# Nanobody recognition of a Frankia plasmid stabilization protein

The target is a plasmid stabilization protein from Frankia: MSDLYDVQWSRSARRAIAEELPESVASAVLKLATGPLREEPRRVGKPLHEPFDGLWSARRATYRVIYSIDDDKRLVMIEMVKRRRHSYRP

The starting binder is a nanobody (VHH): QVQLQESGGGLVQPGGSLRLSCAASGSISSSDIVGWYRQAPGKQREPVAISFNDGSIVYAEPVKGRFTISRDNAQNKVYLQMNSLKPEDTAVYYCWLLAYPRGTYSWGQGTQVTVSS

Predicted starting complex, target first:
Amino acid sequence: MSDLYDVQWSRSARRAIAEELPESVASAVLKLATGPLREEPRRVGKPLHEPFDGLWSARRATYRVIYSIDDDKRLVMIEMVKRRRHSYRP
Amino acid sequence: QVQLQESGGGLVQPGGSLRLSCAASGSISSSDIVGWYRQAPGKQREPVAISFNDGSIVYAEPVKGRFTISRDNAQNKVYLQMNSLKPEDTAVYYCWLLAYPRGTYSWGQGTQVTVSS
Repeated sequence: MSDLYDVQWSRSARRAIAEELPESVASAVLKLATGPLREEPRRVGKPLHEPFDGLWSARRATYRVIYSIDDDKRLVMIEMVKRRRHSYRP
Repeated sequence: QVQLQESGGGLVQPGGSLRLSCAASGSISSSDIVGWYRQAPGKQREPVAISFNDGSIVYAEPVKGRFTISRDNAQNKVYLQMNSLKPEDTAVYYCWLLAYPRGTYSWGQGTQVTVSS
């Protein structure tokens, strides 16, 4: 039985979506947040190590989402969204 | 798939106001993410305003304090109130909806906003 998490957005993540990311990347992040991240946050990403203990990272070809998981509140907080800086084909 | 139809675009002088409307063919849930993007000639499409599933809202910096996104889920509509319009706001404005739980994206056809010439 899968229980969905609620997803919340930090101010930094919201700004990234609105100002920093290309539309196609922002769209992909929004899709991740409304489906897989709510359903299986531990499966879609990996836990980070020191000094970022407690945070998780979901990496995709063009972006990386940094988030935390609060099982008591059933909450995933998206803390940061970064465009992956690589120009395989700029 | 929800279909979206924008209206309210047009020609307006600098300093003027317009209100864009976006009618959805299906239900808009409070859990859906809705927003407005715009695309000016020769530029990439960029977000303007986003109303997130957690009730938070973000505006792109050039429009903060001048534009207001709102939604009326009972009538399946999304609005963008645009005040103090500037020539650089000239663009095609697109309404979009990302529906929970499938993450299905819907786009409107766009409505042209032209601020003076």

The site combines a strand, target residues Asp6 to Trp9, with helical surfaces running from Arg11 to Arg38. It offers nonpolar side chains, including Trp9, Ile17, Ala18 and Leu30, among charged ones such as Arg14, Glu19, Glu23, Lys31 and Arg38. The binder's CDR2 loop meets the strand and the surface around target Arg14, its CDR3 loop lies along target Ser27 to Arg38, and its framework reaches target Ala18, Glu19 and Glu23. Numbering is sequential along each chain and follows no antibody scheme.

All structures and binding effects described here are computed predictions, and none has been measured. Each mutant is made from the current lead, the best design up to that point, and is compared with it.

## The loops facing target Thr34 and Arg14

Binder Ile33, in CDR1, rests against target Thr34. The I33L mutant is predicted to bind far worse, and the starting design remains the lead. No reliable complex emerges, so contacts cannot explain the loss. Leucine has the same size as isoleucine but branches differently, and that shape may fit poorly among the loops of this particular design.

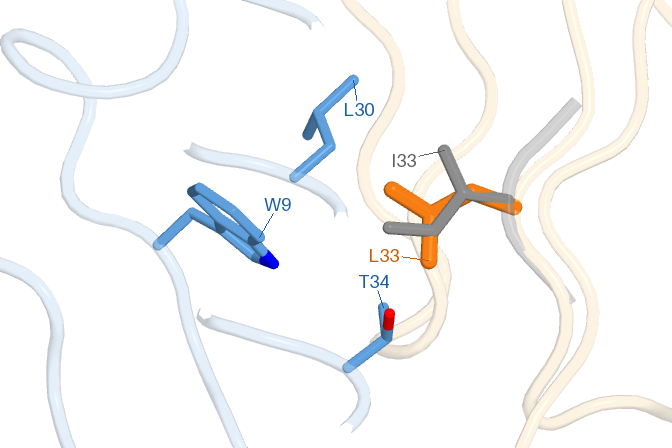
The I33L replacement beside target Trp9, Leu30 and Thr34, with the old side chain in gray, the new one in orange and target residues in blue. These views use one predicted model apiece and draw its polar contacts as dashes; the text counts only contacts that most of the models share.

The replacement R102G removes a CDR3 arginine that has no persistent contact with the target. It is favored by the calculation and becomes the current lead. The glycine finds no steady partner either, but binder Phe52 now reaches target Leu30, and binder Tyr105 hydrogen-bonds to the backbone of target Ser27. Glycine may let the loop settle more easily, and shedding a positive charge may suit a surface bearing Lys31 and Arg38.

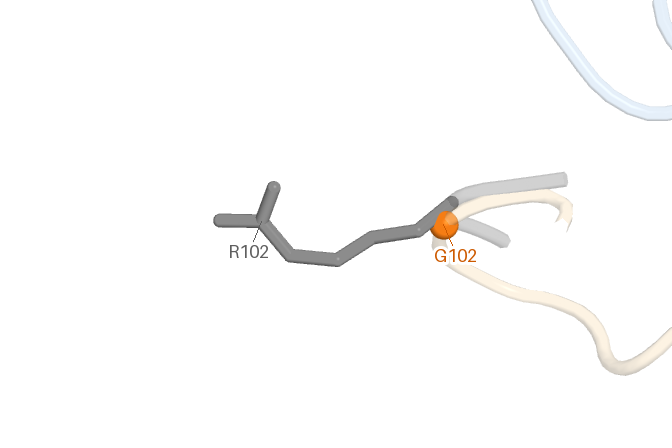
The R102G replacement, with no target residue near enough to be drawn.

In CDR2, binder Ser56 lies against target Arg14, and S56A takes away its hydroxyl. Predicted binding is much weaker, so serine stays. The mutant cannot be placed on the target with confidence. A plausible inference is that the hydroxyl helps hold the CDR2 turn in shape or gives the arginine a polar neighbor.

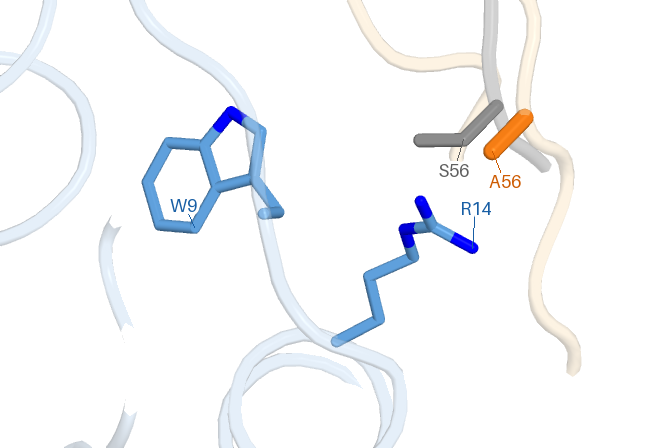
The S56A replacement with target Trp9 and Arg14.

## CDR3 and the nonpolar patch

Binder Pro101 makes no lasting contact with the target, and P101D puts a carboxylate at this CDR3 position. The replacement is expected to enhance affinity and is carried forward. Asp101 forms a salt bridge with target Arg38, a likely source of the gain. Binder Tyr100 also acquires hydrogen bonds to target Asp6 and the Val7 backbone, and binder Lys64 pairs with target Glu19. In exchange, binder Ile33 loses its packing on target Thr34, binder Arg45 its salt bridge to target Glu23, and binder Glu61 its backbone hydrogen bond to target Glu19.

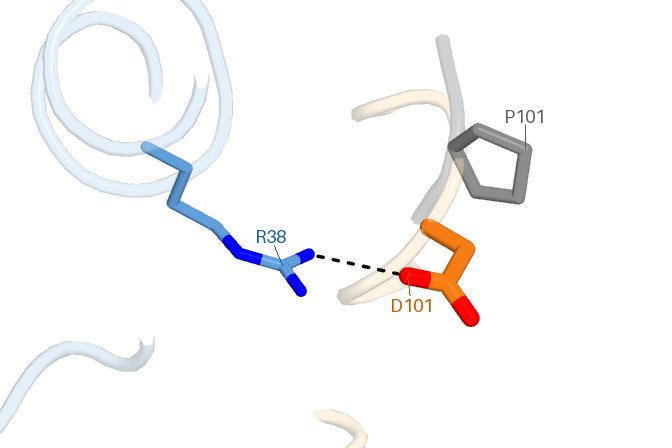
The P101D replacement with target Arg38.

The next mutant combines F52Y, L98Q and D101L. In the lead, binder Phe52 sits against target Trp9, Arg14, Ile17 and Leu30, binder Leu98 also touches that leucine, and binder Asp101 pairs with target Arg38. The calculation strongly disfavors the combination, and it is dropped. No dependable binding geometry is found. Two replacements bring polar groups to a largely nonpolar patch and the third removes a charge pair, so any of them could contribute.

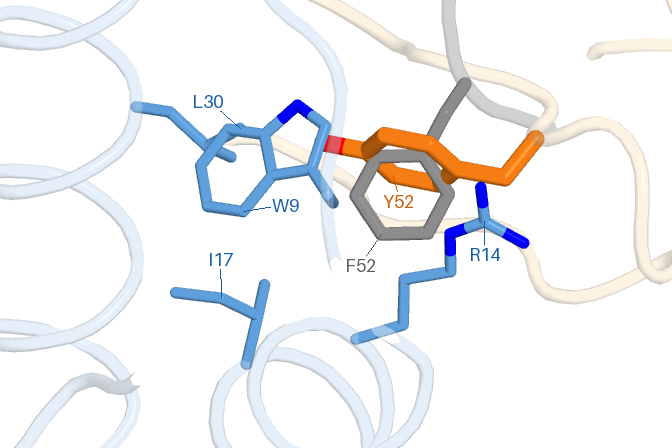
The F52Y replacement with target Trp9, Arg14, Ile17 and Leu30.

Binder Tyr100 spans strand and helix. It hydrogen-bonds to target Asp6 and the Val7 backbone, leans on target Thr34 and Arg38, and bonds to that arginine through its own backbone. With Y100D, the nanobody is predicted to bind far worse, and the lead is unchanged. The model settles on no clear complex. Although aspartate could complement the arginine's charge, it probably lacks the reach and broad surface needed to bridge the two elements.

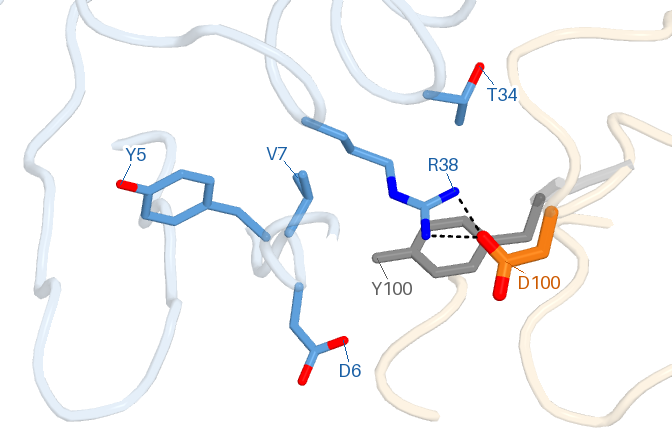
The Y100D replacement with target Tyr5, Asp6, Val7, Thr34 and Arg38.

## Along the target helices

I57F and Y105E are made together. Binder Ile57, in CDR2, only grazes target Arg14, while binder Tyr105, in CDR3, lies on target Ser27 and Lys31 and hydrogen-bonds to the serine's backbone. Predicted binding is stronger, and both replacements enter the lead. Phe57 makes a backbone hydrogen bond to target Arg14, and Glu105 lies against target Lys31, where a negative charge should be welcome. Binder Arg45 and Glu61 regain their bonds to target Glu23 and Glu19, respectively, while binder Gly103 loses a backbone hydrogen bond to target Lys31. Neither replacement can be credited alone.

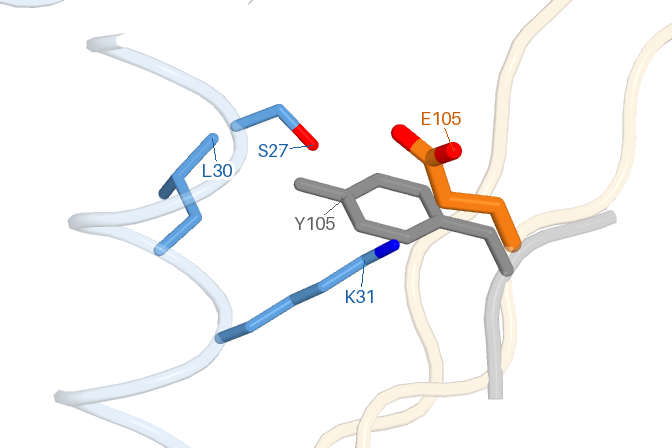
The Y105E replacement with target Ser27, Leu30 and Lys31.

D101P restores the original proline in place of the binder aspartate that pairs with target Arg38. This reversal is expected to reduce affinity, so aspartate is retained. The salt bridge disappears, as do the hydrogen bonds from binder Tyr100 to target Val7 and Arg38 and the pairing of binder Lys64 with target Glu19. New contacts with target Leu4, Ser27 and Thr34 apparently do not compensate. Read alongside P101D, the result suggests that aspartate both supplies a useful charge and lets the adjacent tyrosine sit better than proline does.

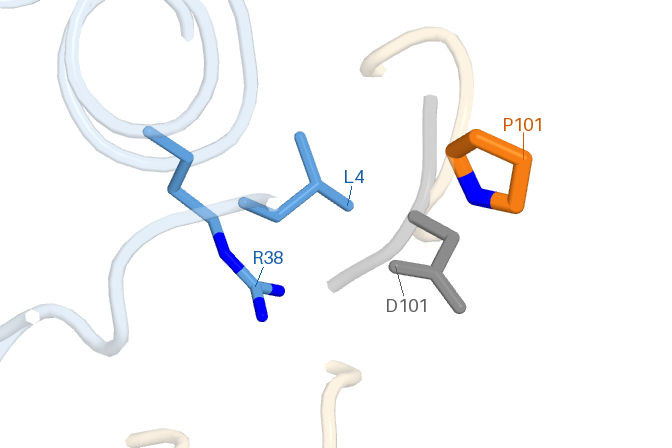
The D101P replacement with target Leu4 and Arg38.

Binder Ala99, in CDR3, is in marginal contact with target Thr34. A99N leaves predicted binding about the same and is not adopted. The asparagine is just as loosely engaged, so its amide seems to add nothing to the interface.

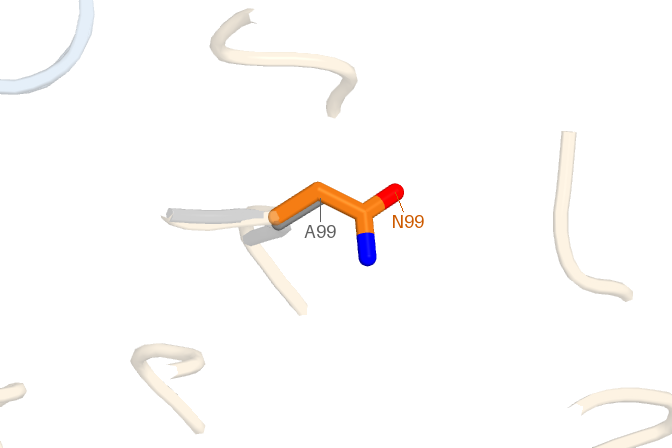
The A99N replacement, with no target residue within drawing distance.

F57Y adds a hydroxyl to binder Phe57, whose backbone bonds to target Arg14. The calculation shows no real preference, and the lead keeps phenylalanine. Tyr57 preserves the backbone bond, and binder Ser56 gains a hydrogen bond to the same arginine. Because position 57 engages the target through its main chain, the tip of the ring probably matters little.

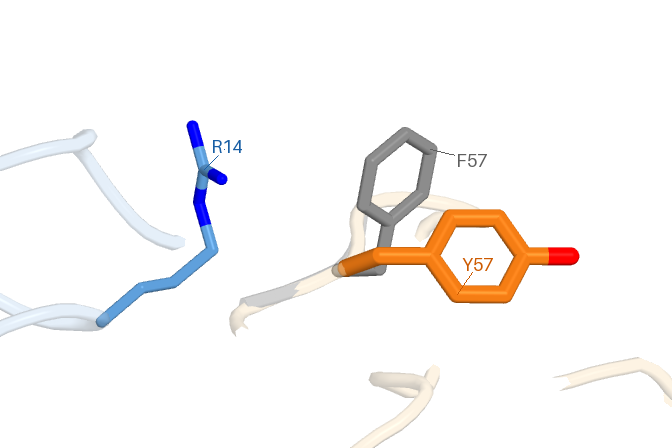
The F57Y replacement with target Arg14.

In CDR1, S31T adds a methyl group to a binder serine that has no stable partner on the target. Expected affinity is essentially unchanged, and the current lead stands. Threonine makes no steady contact either, as befits a position outside the interface.

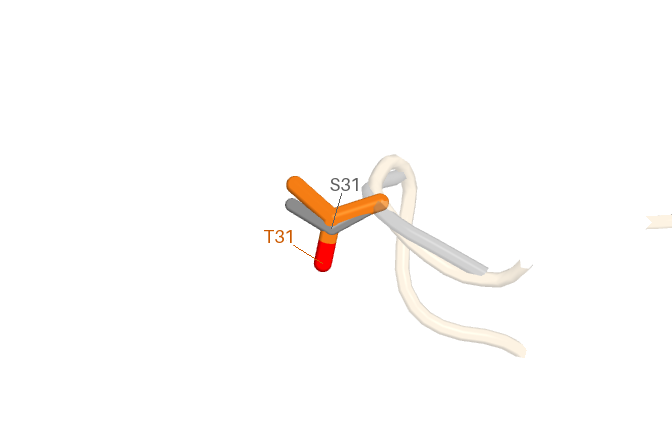
The S31T replacement, with no target residue close enough to appear.

Another mutant joins I33L and A99N to the CDR3 replacement T104P. In the lead, binder Ile33 only brushes target Leu30 and Thr34, binder Ala99 lightly touches that threonine, and binder Thr104 has no regular contact. The mutant is predicted to bind better and becomes the current lead.

Leu33 and Asn99 remain peripheral, and Pro104 just reaches target Lys31. Elsewhere, binder Gly102 gains a backbone-to-backbone hydrogen bond with target Thr34, and binder Glu105 bonds to target Ser27. The salt bridges of binder Asp101 and Lys64 are lost, and that lysine now lies near the like charge of target Arg11. Proline may stiffen CDR3 in a useful shape, but its effect is not isolated. I33L alone is strongly disfavored in the starting design, so its effect evidently depends on the surrounding sequence.

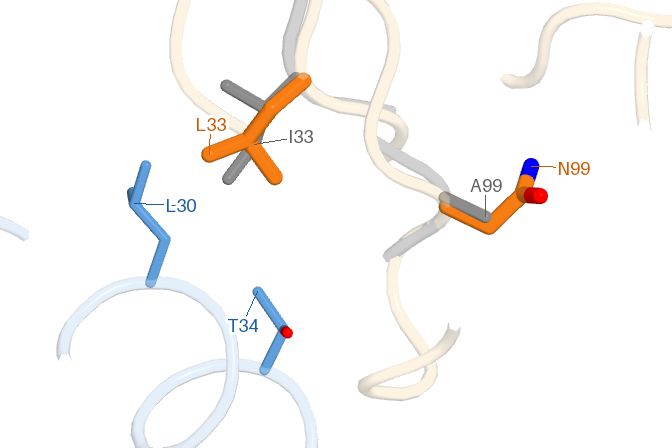
The I33L and A99N replacements with target Leu30 and Thr34.

## The target strand and its surroundings

D54N and D101K neutralize one binder aspartate and reverse the charge of another. Asp54, in CDR2, contacts target Gln8 and hydrogen-bonds to the backbone of target Trp9, while Asp101 now only skims target Thr34 and Gly35. The pair is expected to reduce affinity sharply and is discarded. No trustworthy arrangement of the complex results. Asparagine may be a weaker partner for the strand, and lysine may be repelled by target Arg38, but the two effects cannot be separated.

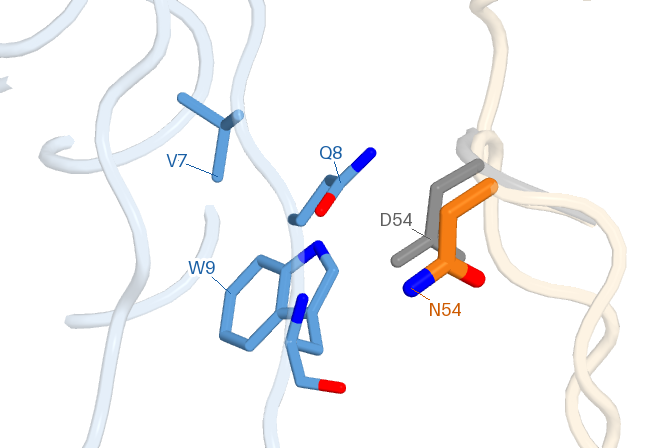
The D54N replacement with target Val7, Gln8 and Trp9, the mutant being superimposed on the lead's pose.

Y100H puts a smaller ring in place of binder Tyr100, which bonds to the backbone of target Val7 and contacts target Thr34 and Arg38. Predicted binding is far weaker, and tyrosine stays. His100 still packs against and hydrogen-bonds to target Arg38, but the contacts with Val7 and Thr34 are gone. Holding the arginine alone appears to be insufficient.

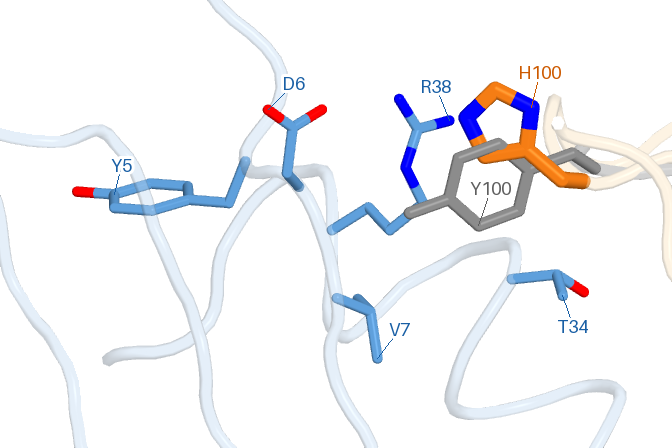
The Y100H replacement with target Tyr5, Asp6, Val7, Thr34 and Arg38.

I50F and F52L shift an aromatic ring along CDR2. Binder Ile50 makes slight contact with target Ile17, whereas binder Phe52 covers target Trp9, Arg14 and Ile17. This mutant is heavily disfavored by the calculation and is set aside. Its position on the target is uncertain. The larger residue at 50 may crowd the interface, the smaller one at 52 may leave the patch poorly covered, or both may occur.

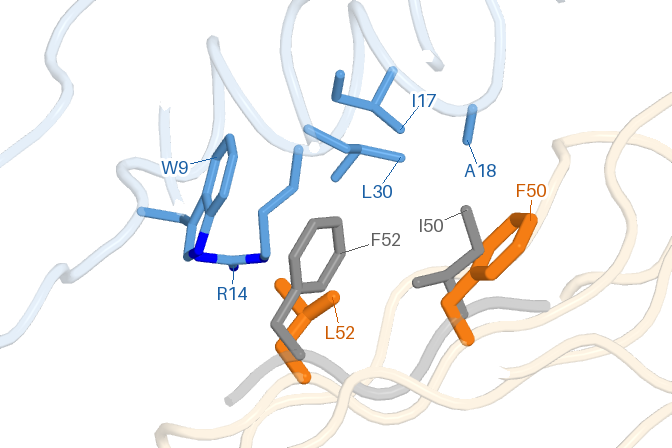
The F52L and I50F replacements, overlaid on the lead's pose, with target Trp9, Arg14, Ile17, Ala18 and Leu30.

Y100F removes the hydroxyl from the binder tyrosine that links target Val7 to Thr34 and Arg38, and the accompanying G103S alters a CDR3 glycine that scarcely meets target Lys31. The mutant is predicted to bind much worse, and neither replacement is kept. There is no convincing complex to inspect. Loss of the hydrogen bond to the strand would agree with the other replacements at position 100, although serine could also disturb a loop shape that requires glycine.

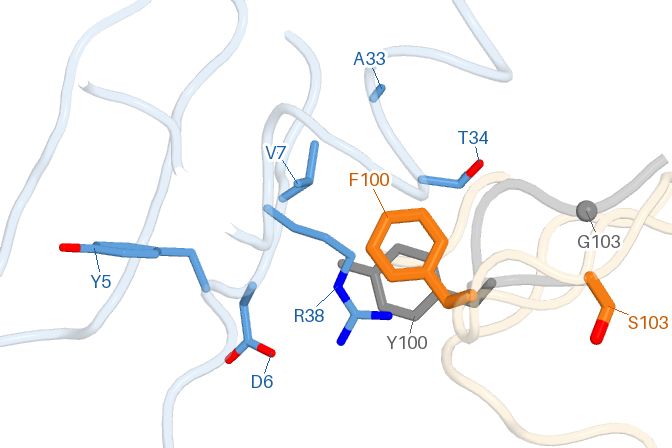
The Y100F and G103S replacements with target Tyr5, Asp6, Val7, Ala33, Thr34 and Arg38.

Binder Tyr59, at the end of CDR2, has only a glancing contact with target Glu19. Y59L is expected to reduce affinity greatly, so the lead keeps its tyrosine. Leucine touches the glutamate just as lightly, and the local contact does not explain the result. Farther away, binder Tyr100 loses its packing on target Thr34, as does binder Trp107 on target Glu23, while binder Lys64 trades the vicinity of target Arg11 for that of Arg15 and a salt bridge with Glu19. The tyrosine may support the nanobody's binding face as a whole.

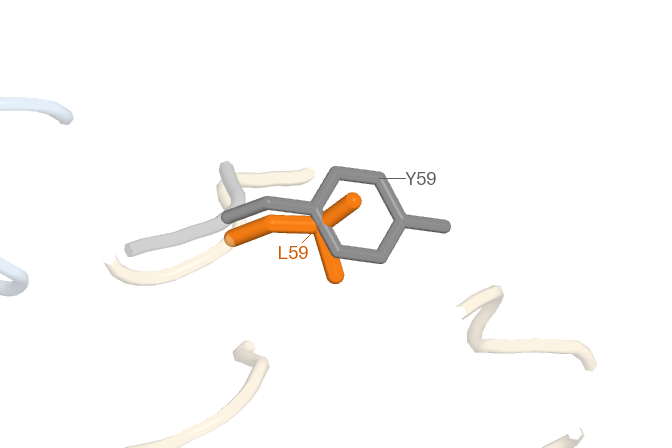
The Y59L replacement, with no target residue near enough to be shown.

## The interface as a whole

The best design carries I33L, I57F, A99N, P101D, R102G, T104P and Y105E, and it is predicted to bind far better than the starting nanobody, with a confidently modelled interface.

Its sequence is: QVQLQESGGGLVQPGGSLRLSCAASGSISSSDLVGWYRQAPGKQREPVAISFNDGSFVYAEPVKGRFTISRDNAQNKVYLQMNSLKPEDTAVYYCWLLNYDGGPESWGQGTQVTVSS

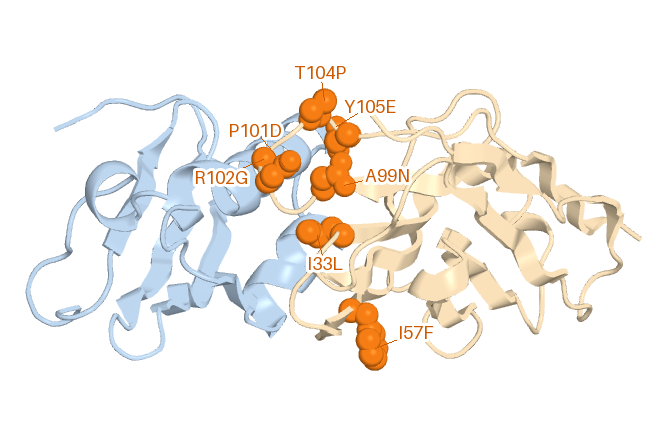
The whole final complex, with the target in pale blue, the binder in pale orange and side chains that differ from the start as orange spheres.

The predictions favor a binder that hydrogen-bonds to the target's strand while covering the adjoining nonpolar surface. In CDR2, this means phenylalanine at 52 over target Trp9, Arg14 and Ile17, asparagine and aspartate at 53 and 54 along the strand, and a small hydroxyl-bearing residue at 56 beside target Arg14. In CDR3, nonpolar Trp96 and Leu98 cover target Leu30, and tyrosine at 100 has both the ring and the hydroxyl to link strand and helix. Framework residues Tyr37, Arg45 and Trp107 complete the interface at target Glu23.

Near target Lys31 and Arg38, the calculation favors a less positive CDR3, with aspartate at 101 and glycine at 102. Proline at 104 and glutamate at 105 also appear in favored mutants, though only alongside other replacements. Binder positions 31, 57 and 99 tolerate modest changes. The predictions argue against shortening binder Tyr100, removing the hydroxyl of Ser56, or exchanging Tyr59 for leucine despite its slight contact. On the less direct evidence of combined replacements, they also argue against reshaping the binder's nonpolar residues at 50, 52 and 98 or making them polar, and against removing the negative charges at 54 and 101.